Researcher: How does a small protein grip a helical surface where greasy side chains lie among charged and polar ones?

Modeller: It has to cover the hydrophobic parts without stranding polar groups away from water. Here the surface belongs to a YlbF family regulator from Eubacterium cellulosolvens. Structures and outcomes alike are computed, with no laboratory measurement behind them.

Researcher: The target sequence is MDEVTVKLQELINAMKKSEDYVRYRELEAKLNNDPEMRQRIDQYRQRVFDMQQADRDLFEETDYVLHEFNTLLTEQTASDFLDAEGAVCRMIQRVVDAINREVDVKIPRV

The starting minibinder, our first reference, is FEKVLNKVKSMARGGSPVQDIIAYVKDNHDPSMTKEDLQRIVREAGKNLSYHDTLLLSKEVGKLA

Structure prediction before any mutation:
């Protein structure tokens, strides 16, 4: 196993031990005990993905999604999970961005 | 406009909290920015955001339109 692979595994382990990731996994486990809420969260995320891909008025679609999922988004467990997901996403983005900036080769982003 | 767009894209790519991105757009909003300009900001930033952060950004930026 080369040194890059060894250090990559160490980085991955550190990310999995972070407060953001631990909280995300705790909330995910809590949702696994509430499959109806988990299904609603999955539907919400799909709707936002579809909104981003469509050639429709983004702000009108946003208002529709907010009204459709209002009850879900005000529920504490769902809100906490979505916030934790965002924190993990942002942690991953910071890592990827740092690698791309510091490892000398500018790979075009399209 | 392009300065604002490029900064927002950089903030999203760098993992900035969505509330910081929202604040930046509000602080740098110019009445000459069209609804389409604001939607482009959200779509481009959303490529690097969680789905929920994207919706939050769209909600708050849409208030400026």

Does it bind better with the replacements S16D, S50A and D53E?

Modeller: No, the prediction is about the same. In helix 4, E53 keeps the aspartate's salt bridge to target R90 and adds packing there and on G86. A50 still rests on target C89, and D16 stays peripheral. New backbone hydrogen bonds to R90 bring no net gain.

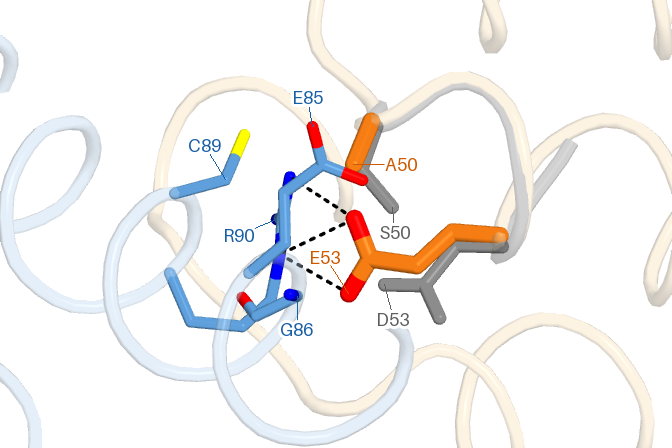
D53E and S50A near target C89 and R90, with old side chains gray, new ones orange and target residues blue. These views use one predicted model apiece and draw its polar contacts as dashes; the description keeps to bonds found in a majority of the models.

Researcher: Is the design with L38I, K47N and V61L a poorer binder?

Modeller: No, it is predicted to be equivalent. In helix 3, I38 covers target F59 as leucine does. L61 largely slips off that ring and N47 loses a faint contact with target Q52, suggesting neither contact is essential.

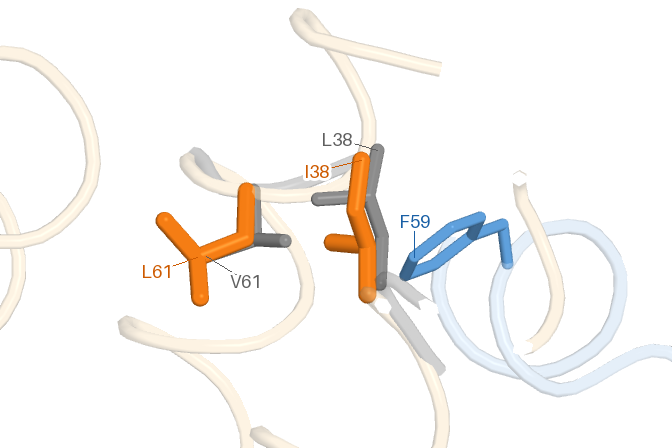
L38I and V61L beside target F59.

Researcher: Do K35F, N48S and Y51D do anything to binding?

Modeller: Not really, they are predicted to be neutral. F35 trades a salt bridge to target D57 for packing, and S48 remains marginal. At the start of helix 4, D51 gives up tyrosine's contacts with target R45 and F49, keeps V48 and hydrogen-bonds to Q52. The ring seems dispensable.

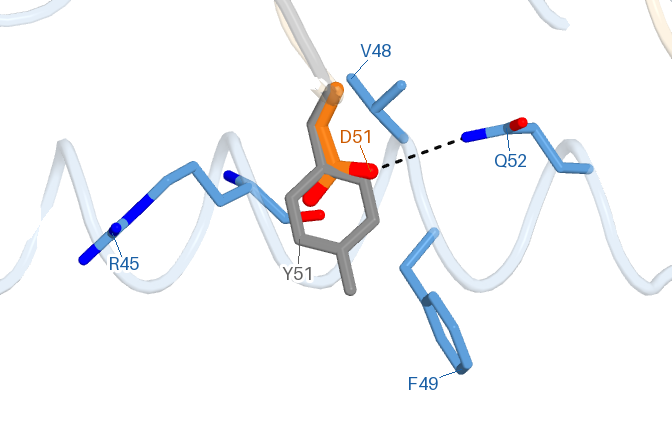
Y51D among target R45, V48, F49 and Q52.

Researcher: Does binding improve with S16P, K47R and H52I?

Modeller: No, it is predicted to worsen. Binder H52 hydrogen-bonds to target Y44 and lies against it and L82. Isoleucine cannot make that bond and only grazes both. The other replacements stay at the fringe, so H52I is the likeliest cause, though it is not isolated.

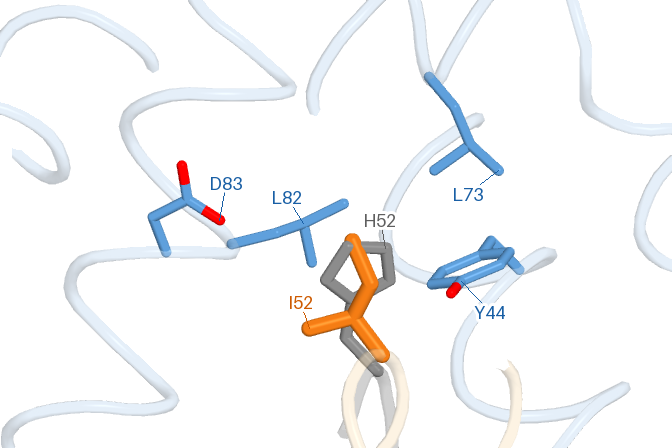
H52I near target Y44, L73 and L82.

Researcher: Do A12G, R13K and K35N make a poorer binder?

Modeller: No, an equivalent one in the model. In helix 1, K13 loses arginine's salt bridge to target D97, while G12 stays marginal. N35 loses the bridge to target D57 but still touches F59. Water may compete for these charges, making their pairing worth little.

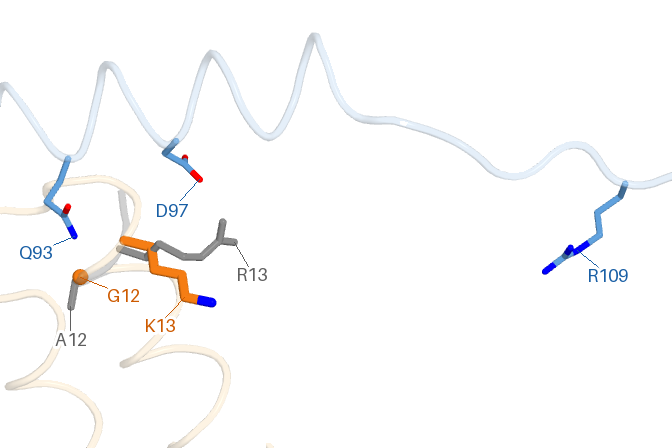
R13K and A12G near target Q93 and D97.

Researcher: Do A12L, P17N and Y51W affect binding at all?

Modeller: Yes, they are predicted to weaken it. W51 meets the same target residues as tyrosine, N17 settles against target R90, and L12 hardly reaches Q93. Binder S50 leaves target C89, perhaps displaced by its bulkier neighbour, but the contacts give no firm explanation.

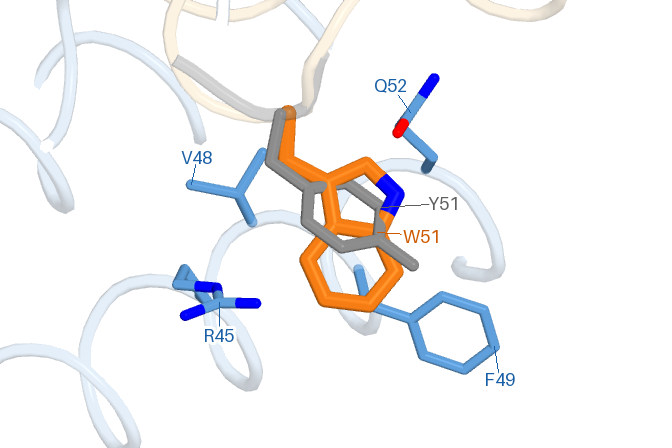
Y51W beside target R45, V48 and F49.

Researcher: Is binding better with G14Q, L38K and A65V?

Modeller: No, it is modelled as about the same. Q14 only brushes the target, while K38 and V65 both stay on target F59. Lysine's methylene groups can plausibly stand in for leucine while its charge reaches water.

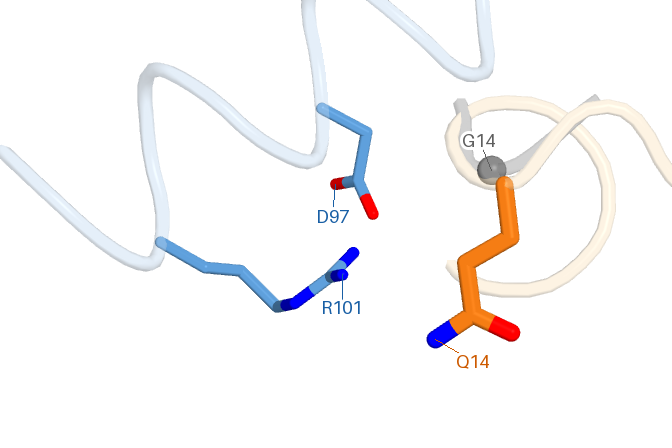
G14Q near target D97 and R101.

Researcher: Is the R13N, K47Q and L49M design a poorer binder?

Modeller: No, the prediction puts it level. N13 loses the salt bridge to target D97, again without evident cost. Q47 drifts from target Q52, and M49 skims C89 as leucine does.

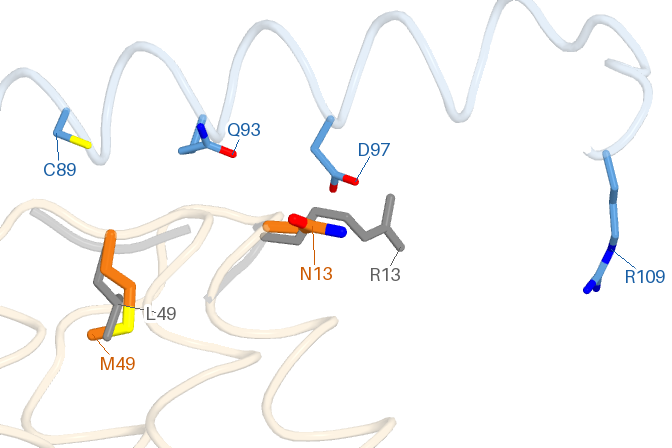
R13N and L49M near target C89, Q93 and D97.

Researcher: Do S16M, L38I and K47R change binding?

Modeller: Not really, their computed effect is neutral. I38 again preserves packing on target F59, M16 scarcely meets R90, and R47 finds no steady partner. Binder V61 leaves the F59 ring while binder N48 gains contact with target Q93.

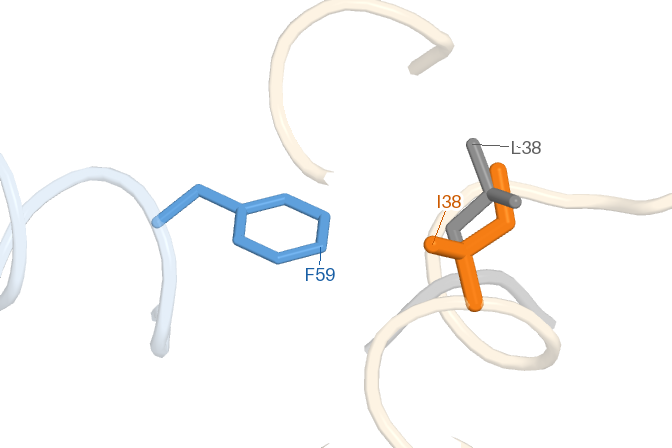
L38I beside target F59.

Researcher: Does the binder do better with L38V, G46L and G62Y?

Modeller: No, it is predicted to do far worse, and the complex is too uncertain to read new contacts from. In the reference, binder L38 rests on target F59, while G46 and G62 lie just off target Q52 and F59. Large side chains may not fit where those glycines sit, but no single replacement can be blamed.

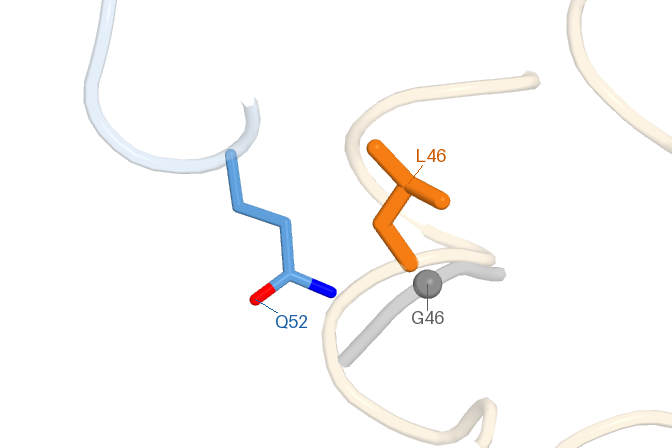
G46L near target Q52.

Researcher: Do P17L, G62A and A65S give a poorer binder?

Modeller: No, a better one by prediction, and all of them carry forward into the new reference. Loop residue L17 packs on target R90, which proline only grazes. A62 brings a methyl group onto target F59, and S65 retains contact there, although V61 loses it. Alanine also favors helices more than glycine does. These are plausible contributions, with none isolated.

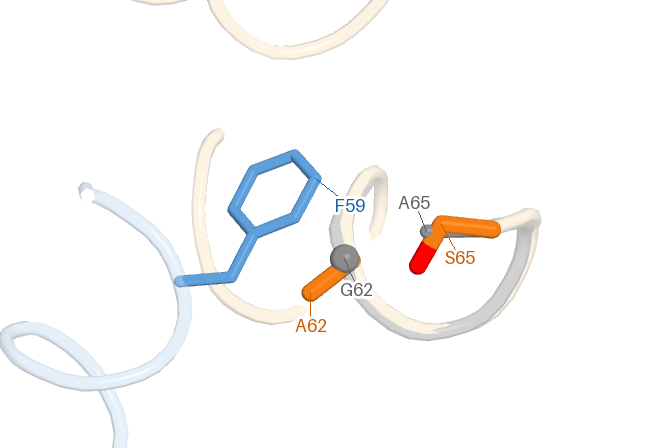
A65S and G62A around target F59.

Researcher: Do N48S, Y51P and A62G do anything to binding?

Modeller: Not really, the predicted result is neutral. P51 keeps target R45 and V48 but releases F49. G62 gives up most of its contact with target F59, and S48 stays at the margin. Opposing effects could be cancelling.

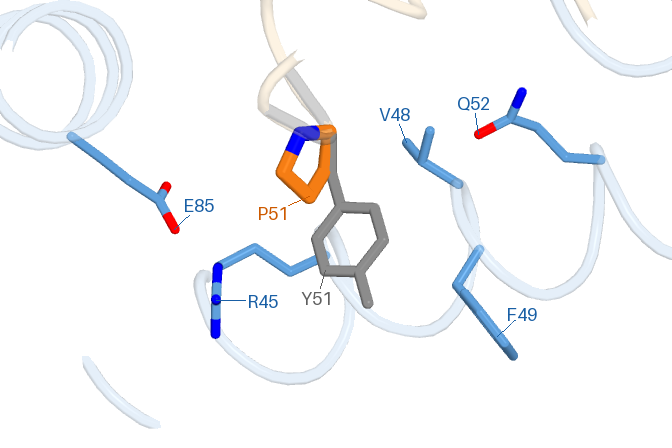
Y51P near target R45, V48 and F49.

Researcher: Is binding better with D30S, Y51F and S65A?

Modeller: No, it is expected to be worse. F51 lacks tyrosine's hydroxyl but touches the same target residues, A65 stays on target F59, and binder position 30 has no steady contact either way. The contacts do not explain the decline.

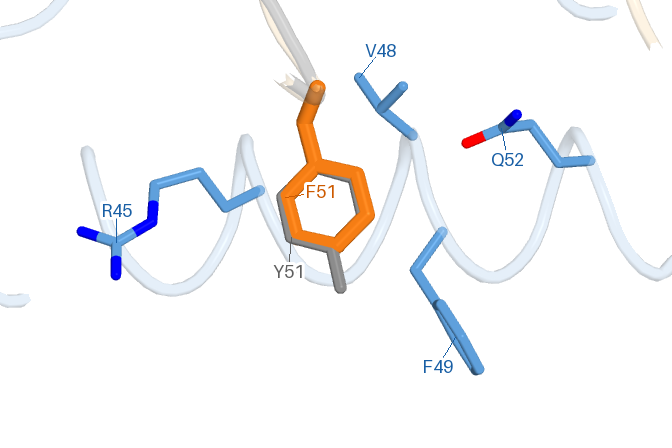
Y51F against target R45, V48 and F49.

Researcher: Is the G14S, N48S and A62G design a poorer binder?

Modeller: No, it is computed to be equivalent. S14 and S48 remain on the outskirts, near target D97 and Q93. G62 again loosens the contact with target F59, so alanine's methyl group seems optional.

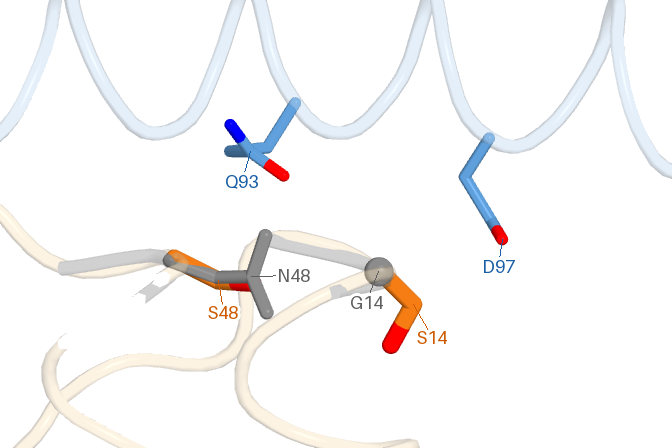
N48S and G14S near target Q93 and D97.

Researcher: Do F1M, H29F and Y51P alter binding?

Modeller: Yes, they are predicted to strengthen it greatly, and this design becomes the reference. Loop positions 1 and 29 make no steady target contact before or after. P51 again holds target R45 and V48 without F49, and proline's rigid ring often suits the start of a helix. Yet Y51P also appears in a neutral design, so the gain may depend on keeping N48 and A62, or on the other replacements influencing the fold.

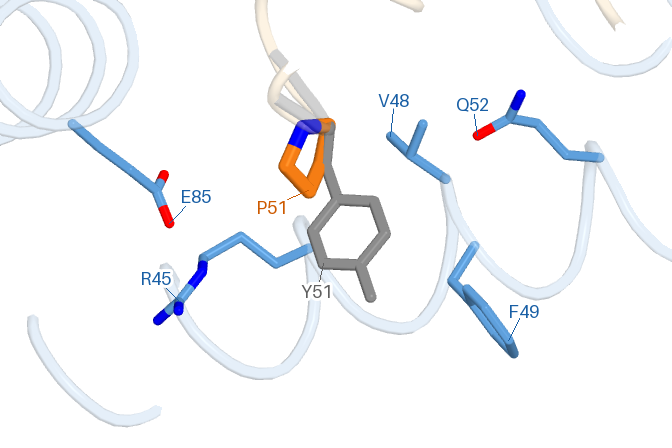
Y51P beside target R45, V48 and F49.

Researcher: Does the binder bind better with R13Y, L55E and A62K?

Modeller: No, the prediction is far worse. Binder L55 nestles among target Y44, V48, M51, T62, V65 and L66. Glutamate loses V48, M51 and T62 and puts a charge in this largely hydrophobic pocket, the probable cause. Y13 adds contacts with target D97 and N100, and K62 a salt bridge to target D63, without rescuing the design.

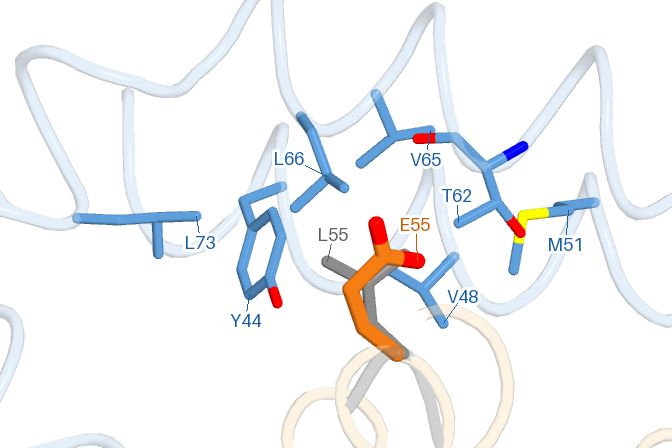
L55E among target Y44, V48, M51, T62, V65 and L66.

Researcher: Which design is best overall?

Modeller: The one carrying F1M, P17L, H29F, Y51P, G62A and A65S, with a confidently modelled interface and far better predicted binding than the start: MEKVLNKVKSMARGGSLVQDIIAYVKDNFDPSMTKEDLQRIVREAGKNLSPHDTLLLSKEVAKLS

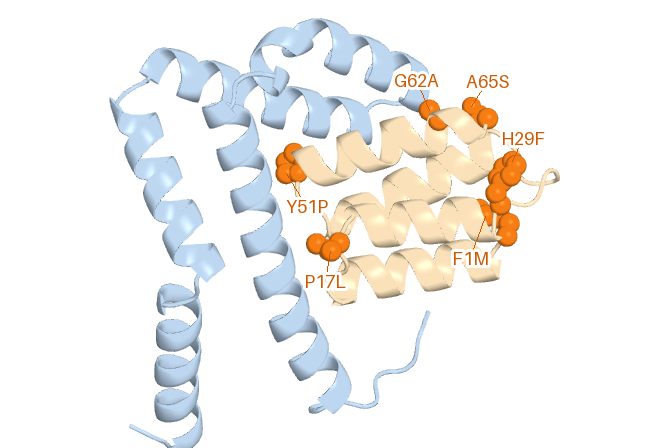
The whole final complex, target pale blue and binder pale orange, with side chains that differ from the start as orange spheres.

Researcher: What does this target want from a binder?

Modeller: The predictions favor a helix 4 with leucine at 55 in the hydrophobic pocket, histidine at 52 bonding to target Y44, and an acidic residue at 53 facing target R90. The best design also has proline at 51 and leucine at 17, though neither is tested alone.

Around target F59, they accept varied side chains at binder positions 35 and 38 and small ones at 62. Binder Q39, V42 and R43 cover target L58, with R43 also bonding to the target backbone, and binder S58 hydrogen-bonds to target T62, but none of these is varied. Salt bridges from binder positions 13 and 35 appear expendable.

With the caution that replacements come in groups, the predictions argue against charge at binder position 55, isoleucine at 52, tryptophan or phenylalanine at 51, and bulk at 46 and 62.